Designing a minibinder for a RiboL-PSP-HEPN domain protein

A single tryptophan, set in a helix and accompanied by four phenylalanines, marked the binding site on the target, a RiboL-PSP-HEPN domain-containing protein from Burkholderiaceae. The binder was a helical protein of 73 residues. All structures were computed, and every effect described here came from a model's assessment of the predicted interface rather than from measurement.

Target sequence: MAATARWIDLETEIEKIRQVFLPAAFDPGGTYPDQLQVHTHTRAFLLLSHAEIEHFLEAWAKAIARAAEDTWKLHGKFYKPTAFIAAAHSDRVPVSEKVSGTSKGDFESIFRQNLSAAFSYFYKIIKENNGIKEHNFAKMFTPIGLSISDLSGTLLTRLDALGEKRGAEAHNSGKSVLVLLDPETEYKSVKELVTDLELLDGYLDTYRASLV

Starting binder: NKSLKEAYKALEKVADYFEDNNDEDIIEELEEAIEILEKLLKKNKGNKKVKKQLKSIIKFLKMALYYVKFQQQ

The two are predicted to dock like this:
């Protein structure tokens, strides 16, 4: 099955970032004429690649939720994301708990408003997301019905590793650099993650297509 | 958490009934799910995070139950 435009855009952006920042030819010994410059450029590659992967995940979670919400609004069908999002965020919507004595039309309006608010809150969670680690992933994908236990352990490990590297670079001062990054090592790690994300992309595309 | 996993399994069954538009059993399924989750809520009184999440799911299931009942009138 062909990869989606979303994954193709991710792969393309990673390669553009690689071409801008990383050496055209990698040295097997990890030695470059300006070691500090290569390190700084490799940091930029890591941070920008992390941003692209984060956007890919956020865009997918939003696309699945949007598809389920649209089907609910147009056809009144509860798909798994609709039920999960509504259930996860019903405590955050100010809705009257007194249903007895409410007319059918008033209750339907309240119920539809409750669901709309739950979806709006979920989109806010995605918009405010900062990171790609397991807890970030779970916050975005569990409510759309994707169980972490069903995912490749390799994918989650690679997401955590890149997230940890991004966090370390965010905390380090340029004066406190303890370990120089090797551009080939970092490029290969990101490419392995992007390859794992292609499998996720195919799964999510099939899942989205199932939401009539 | 084991109780939350049970709660999401019950929620999955409810979603399946809505997806299939099987109105005949959905009220009974919703009532059964709410009963199960309220028992789980009592078992988790000491866990604030789990308790809050269970309450949110129960709130949704009760709203869904009323929604289905109004649709069948």
């Amino acid at each position: 099955m062909a990869a989606t435009a979303r994954w193709i855009d991710l792969e393309t952006e990673i390669e553009k970032i690689r071409q801008v920042f990383l050496p055209a030819a990698f040295d097997p010994g990890g030695t470059y004429p300006d070691q500090l410059q290569v390190h700084t450029h490799t940091r930029a590659f890591l941070l920008l690649s992390h941003a692209e992967i984060e956007h890919f995940l956020e865009a997918w979670a939003k696309a699945i939720a949007r598809a389920a919400e649209d089907t609910w609004k147009l056809h009144g069908k509860f798909y798994k994301p609709t039920a999960f999002i509504a259930a996860a965020h019903s405590d955050r919507v100010p809705v009257s708990e007194k249903v007895s004595g409410t007319s059918k039309g008033d209750f339907e309006s309240i119920f539809r408003q409750n669901l709309s608010a739950a979806f709006s809150y979920f989109y806010k969670i995605i918009k405010e997301n900062n990171g790609i680690k397991e807890h970030n992933f779970a916050k975005m994908f569990t409510p759309i019905g994707l169980s972490i236990s069903d995912l490749s352990g390799t994918l989650l490990t690679r997401l955590d590793a890149l997230g940890e590297k991004r966090g370390a670079e965010a905390h380090n001062s340029g004066k406190s650099v303890l370990v120089l990054l090797d551009p080939e090592t970092e490029y290969k790690s990101v490419k392995e993650l992007v390859t794992d994300l292609e499998l996720l992309d195919g799964y999510l595309d099939t899942y989205r297509a199932s939401l009539v | 958490n084991k109780s939350l996993k049970e709660a999401y399994k019950a929620l999955e069954k409810v979603a399946d009934y809505f997806e299939d538009n099987n109105d005949e059993d959905i009220i009974e399924e919703l009532e059964e799910a709410i009963e199960i989750l309220e028992k789980l809520l009592k078992k988790n009184k000491g866990n604030k995070k789990v308790k809050k999440q269970l309450k949110s799911i129960i709130k949704f299931l009760k709203m869904a139950l009323y929604y289905v009942k109004f649709q069948q009138q």

The binder's first helix lay along target residues F78 to A87, while its third ran from around A87 and D91 to F107 and F111 and reached the tryptophan, W72. Each mutant was made from the best design so far, called the incumbent, and compared with it.

The first mutant combined E12W and Q71E, and its predicted binding was weaker. In the first helix, binder E12 had formed a salt bridge with target K80; tryptophan lay against K80 and F84 but offered no charge. In the third helix, binder Q71 had hydrogen bonded to target E108, whereas glutamate only grazed K104. Either lost polar contact could have been responsible.

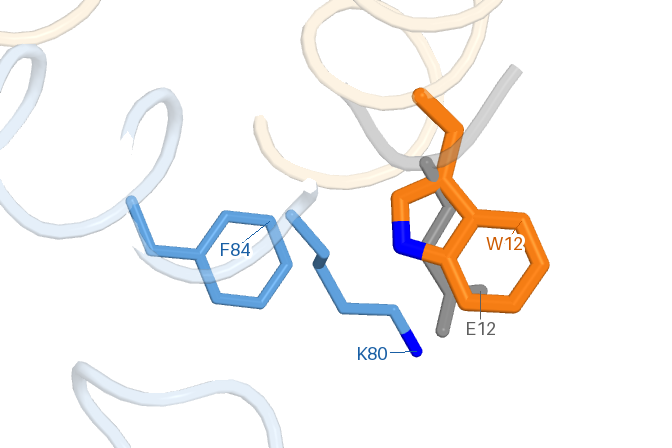
E12W beside target K80 and F84, with the old side chain in gray, the new one in orange and target residues in blue. Each close-up shows one of several predicted models, with close polar atoms joined by dashes; some don't hold up in repeat predictions, and the text doesn't count them.

F60V was predicted to weaken binding greatly. Binder F60, in the third helix, had nestled among target F78, A83, A86, A87 and F111, and with valine there the model could not place the binder reliably. Small alanines leave room for a broad ring, and valine was probably too short to fill that space.

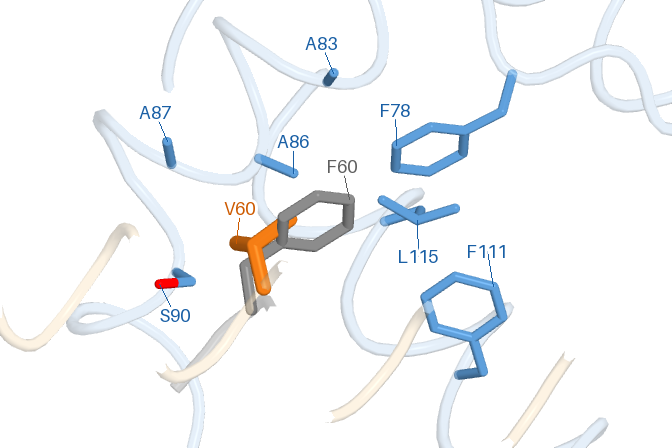
F60V among target F78, A83, A86, A87 and F111.

With E12Q, predicted binding was weaker. Glutamine is close to glutamate in size but is neutral, and the salt bridge to target K80 became a hydrogen bond. Although binder Y67 gained contact with target F107, the result suggested that charge mattered at position 12.

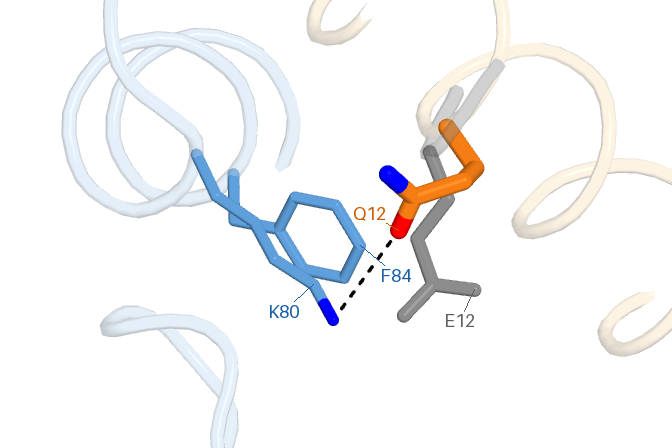
E12Q with target K80 and F84.

Pairing S56Q with Y66F, both in the third helix, made predicted binding much weaker. Binder S56 had hydrogen bonded to the target backbone at A87, S90 and D91, and Y66 had rested on target V99 and F107. The mutant yielded no dependable complex. Glutamine may have been too long for so close an approach to the backbone, but the loss of the tyrosine hydroxyl was not tested separately.

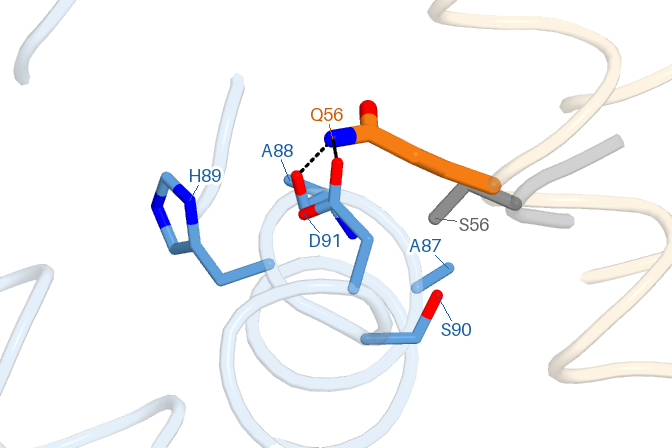
S56Q beside target residues A87 to D91.

E19M left predicted binding about the same. Methionine leaned on target Y79 from the first helix as glutamate had, and binder K59 picked up a contact with target V95. The contact with Y79 apparently needed no charge. Lacking a clear gain, the change was not kept.

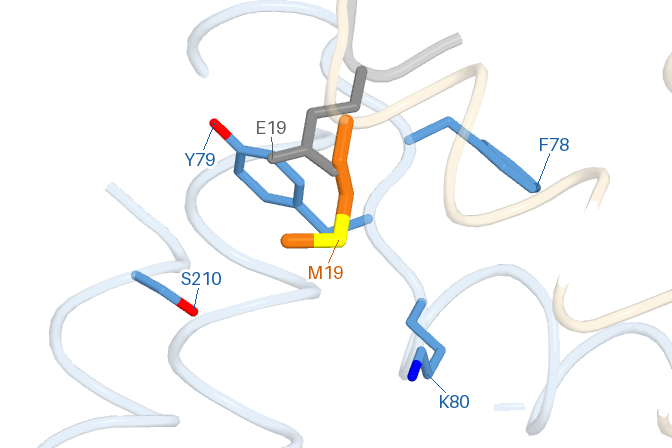
E19M near target F78, Y79 and K80.

K52A together with Q71F was predicted to weaken binding. Alanine removed a positive charge from the third helix near target R92, a possible source of repulsion, but scarcely reached the target, brushing only D91. Phenylalanine at 71 lay against target K104 and E108 without the former hydrogen bond. Both mutants that gave up this bond had now fared worse, though each carried a second change.

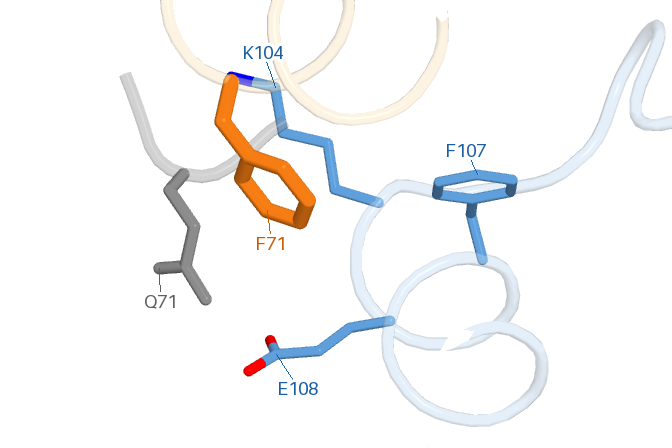
Q71F with target K104, F107 and E108.

Predicted binding was far weaker for F60E, and the binder's position became uncertain. The change put a carboxylate where the ring had met the target's alanines and phenylalanines. Burying a charge without a partner is costly, so this pocket probably required nonpolar character as well as bulk.

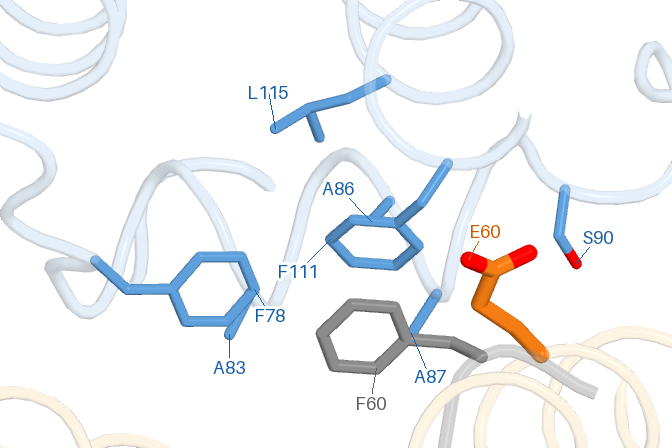
F60E among target F78, A83, A86, A87 and F111.

The mutant L11M had weaker predicted binding. In the first helix, leucine and methionine both touched target A83, F84 and A87, so the contacts did not explain the difference. Branched leucine may simply have fitted better than the more flexible methionine.

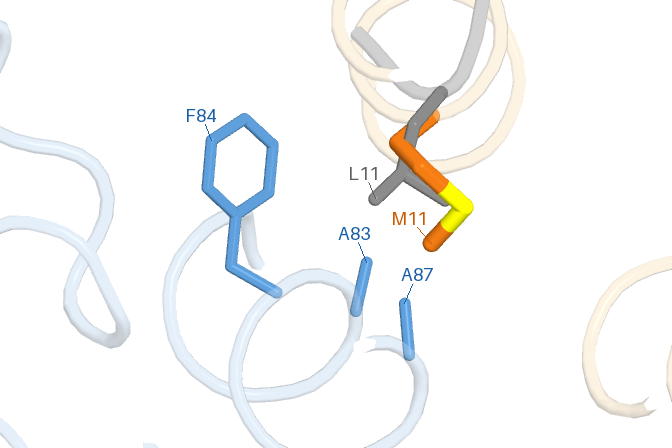
L11M against target A83, F84 and A87.

Combining E12K and Y66A also gave weaker predicted binding. Lysine at 12 replaced the salt bridge with a like charge beside target K80. Alanine at 66 retained contact with target F107 but lost V99, while binder Y67 gained contact with F107. Repulsion and lost packing were both plausible causes.

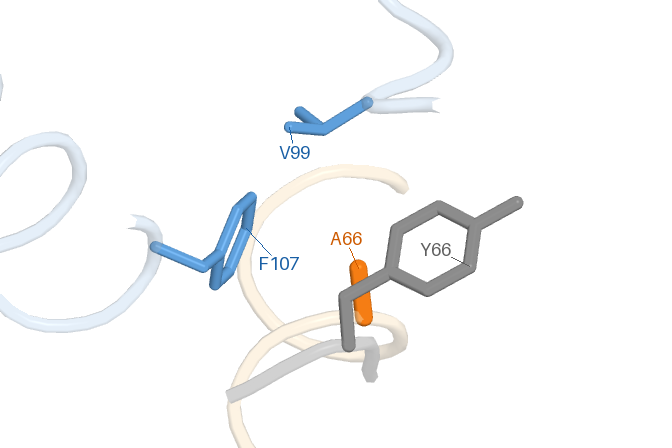
Y66A with target V99 and F107.

L11K was predicted to weaken binding sharply, and no trustworthy arrangement of the two proteins emerged. The patch that leucine had covered, target A83, F84 and A87, offered nothing to compensate a charged amine, which may explain why lysine cost more than methionine.

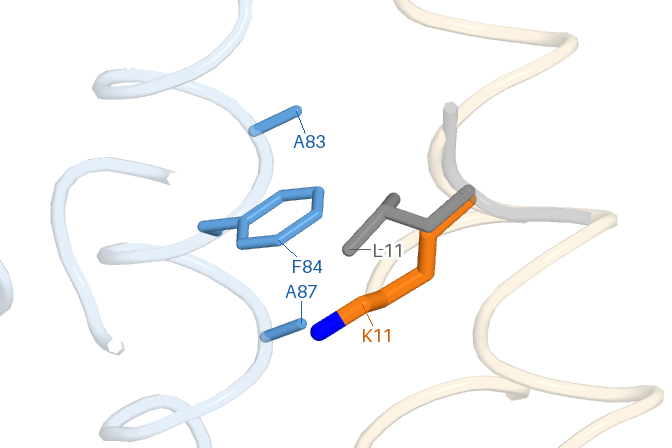
L11K facing target A83, F84 and A87.

With E12D, predicted binding was much stronger. Aspartate preserved the salt bridge to target K80 and added contact with F84. Elsewhere, binder D16 formed a second salt bridge to K80, E19 hydrogen bonded to the backbone of K80, and the backbone of I57 hydrogen bonded to that of target A87. Shortening the side chain by one carbon while keeping its charge seemed to let the binder settle more snugly. This mutant became the incumbent.

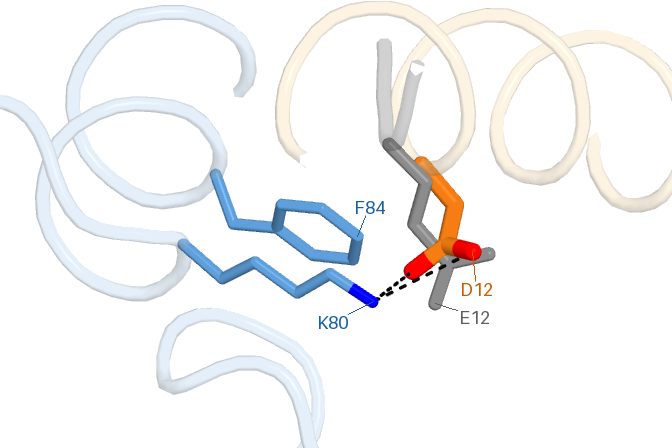
E12D with target K80 and F84.

Adding E19W and Y66F made predicted binding far weaker and left the complex poorly defined. In the incumbent, binder E19 touched target Y79 and bonded to the K80 backbone, while Y66 met target E97, V99 and F107. Tryptophan may have been too bulky at 19. However, Y66F had now appeared in two large losses, never alone, so the blame could not be assigned.

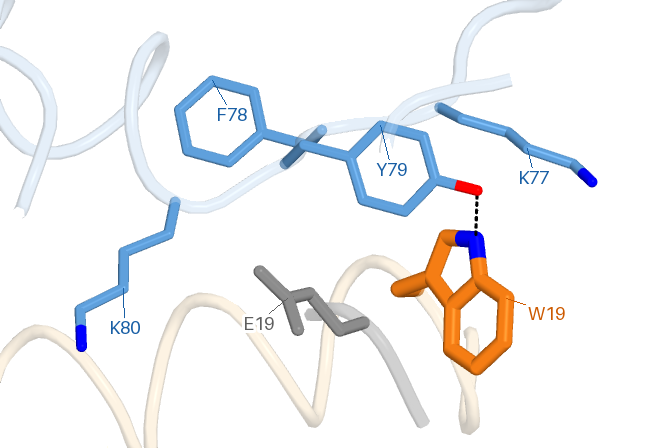
E19W beside target residues K77 to K80.

F60L with M63F was predicted to weaken binding severely, and the model found no convincing placement. Binder F60 had occupied its pocket, and M63, a turn along the helix, had touched target F107, F111 and N114. Leucine may have underfilled one space, or the rigid ring may have crowded the other. Keeping both positions hydrophobic was evidently not enough.

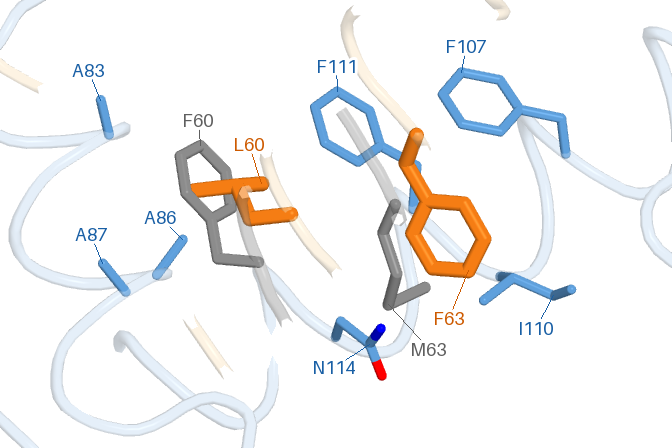
F60L and M63F near target A83, A86, A87, F107, F111 and N114.

For F18M with Y66R, predicted binding was stronger. Methionine in the first helix maintained the contact that phenylalanine had made with target F78. Arginine at 66 no longer met E97, but it still lay against target V99 and F107 and added hydrogen bonds to the backbone of V99 and T102. Its long stem and polar tip suit a nonpolar surface bordered by a loop. Those bonds offered a likely explanation, although neither change was tested alone. Both joined E12D in the new incumbent.

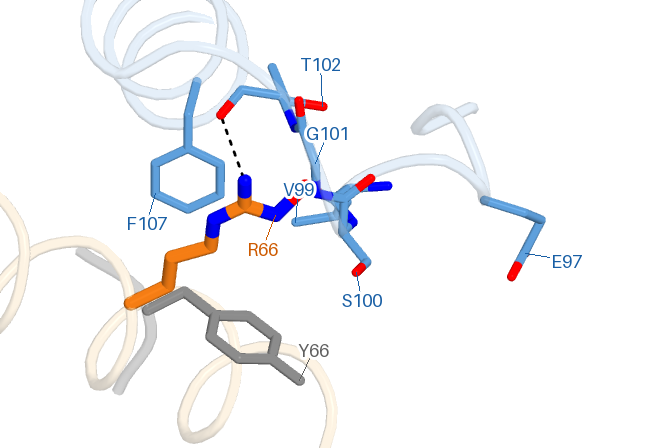
Y66R beside target F107 and the loop from E97 to T102.

M63Q and A64L together made little difference to predicted binding. Glutamine at 63 kept contact with target F111 and hydrogen bonded to N114, but lost F107. Its third-helix neighbor A64 had only skimmed target F111, whereas leucine reached F78. Gains and losses may have balanced, and the incumbent stayed.

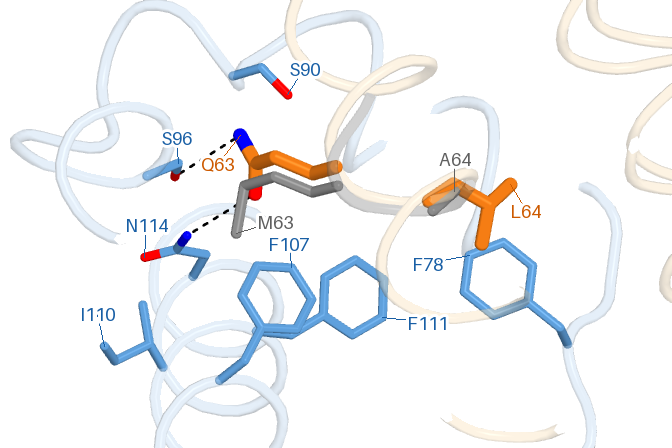
M63Q and A64L near target F78, F107, F111 and N114.

A64L alone likewise left predicted binding essentially unchanged. Leucine again reached target F78, and binder M63 gained contact with target V95, yet the added packing brought no clear benefit and the change was not retained. By comparison, glutamine at 63 appeared to have cost little in the preceding mutant.

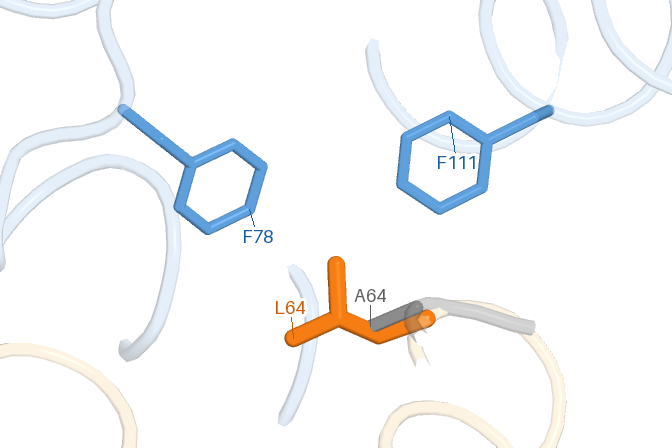
A64L with target F78 and F111.

D16A with F70R was predicted to weaken binding. Alanine at 16 gave up the second salt bridge to target K80 and made no lasting contact. Binder F70, near the end of the third helix, had touched target S103, K104 and F107 and formed a backbone hydrogen bond with K104. Arginine kept only the packing against K104 and F107, and binder F60 also lost contact with target F111. Either change could have contributed.

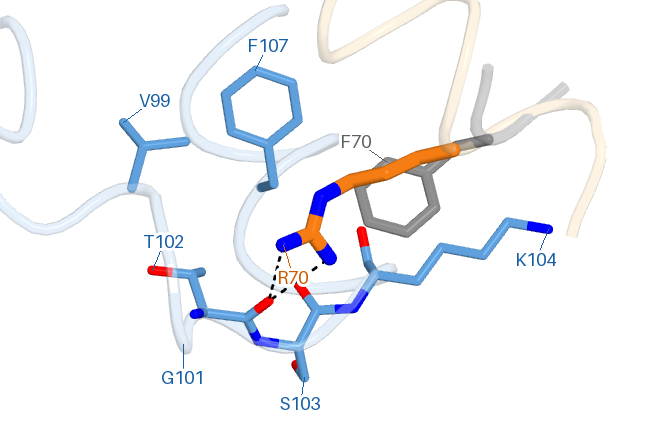
F70R near target S103, K104 and F107.

The best design overall carried E12D, F18M and Y66R. Its modelled interface was confident, and its predicted binding was much stronger than that of the starting binder.

Final binder: NKSLKEAYKALDKVADYMEDNNDEDIIEELEEAIEILEKLLKKNKGNKKVKKQLKSIIKFLKMALRYVKFQQQ

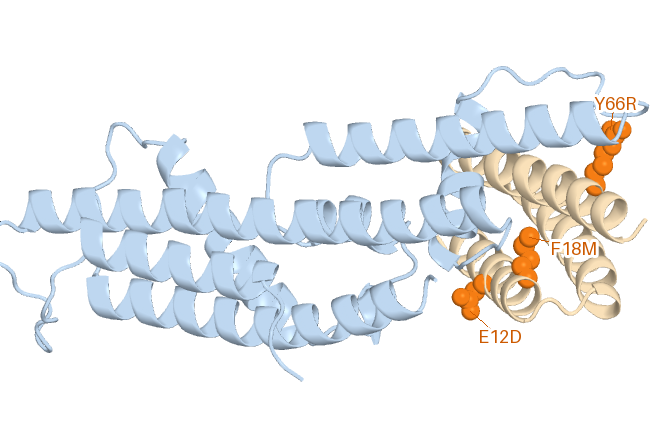
The final complex, with the target in pale blue, the binder in pale orange and the side chains that differ from the start as orange spheres.

The predictions favored a binder with two nonpolar anchors: phenylalanine at 60 in the pocket of target F78, A83, A86, A87 and F111, and leucine at 11 against target F84 and A87. Target K80 was best served by a short acid at binder position 12, supported by D16. On less direct evidence, the predictions favored arginine at 66 for the target's V99 to T102 loop, a small serine at 56 for the backbone near A87 to D91, phenylalanine at 70 against F107, and glutamine at 71 for E108. Methionine was accommodated at 18, and extra bulk at 64 brought no clear gain. The changes to avoid were a charge at either anchor, a smaller side chain at 60, and a neutral or positive residue at 12.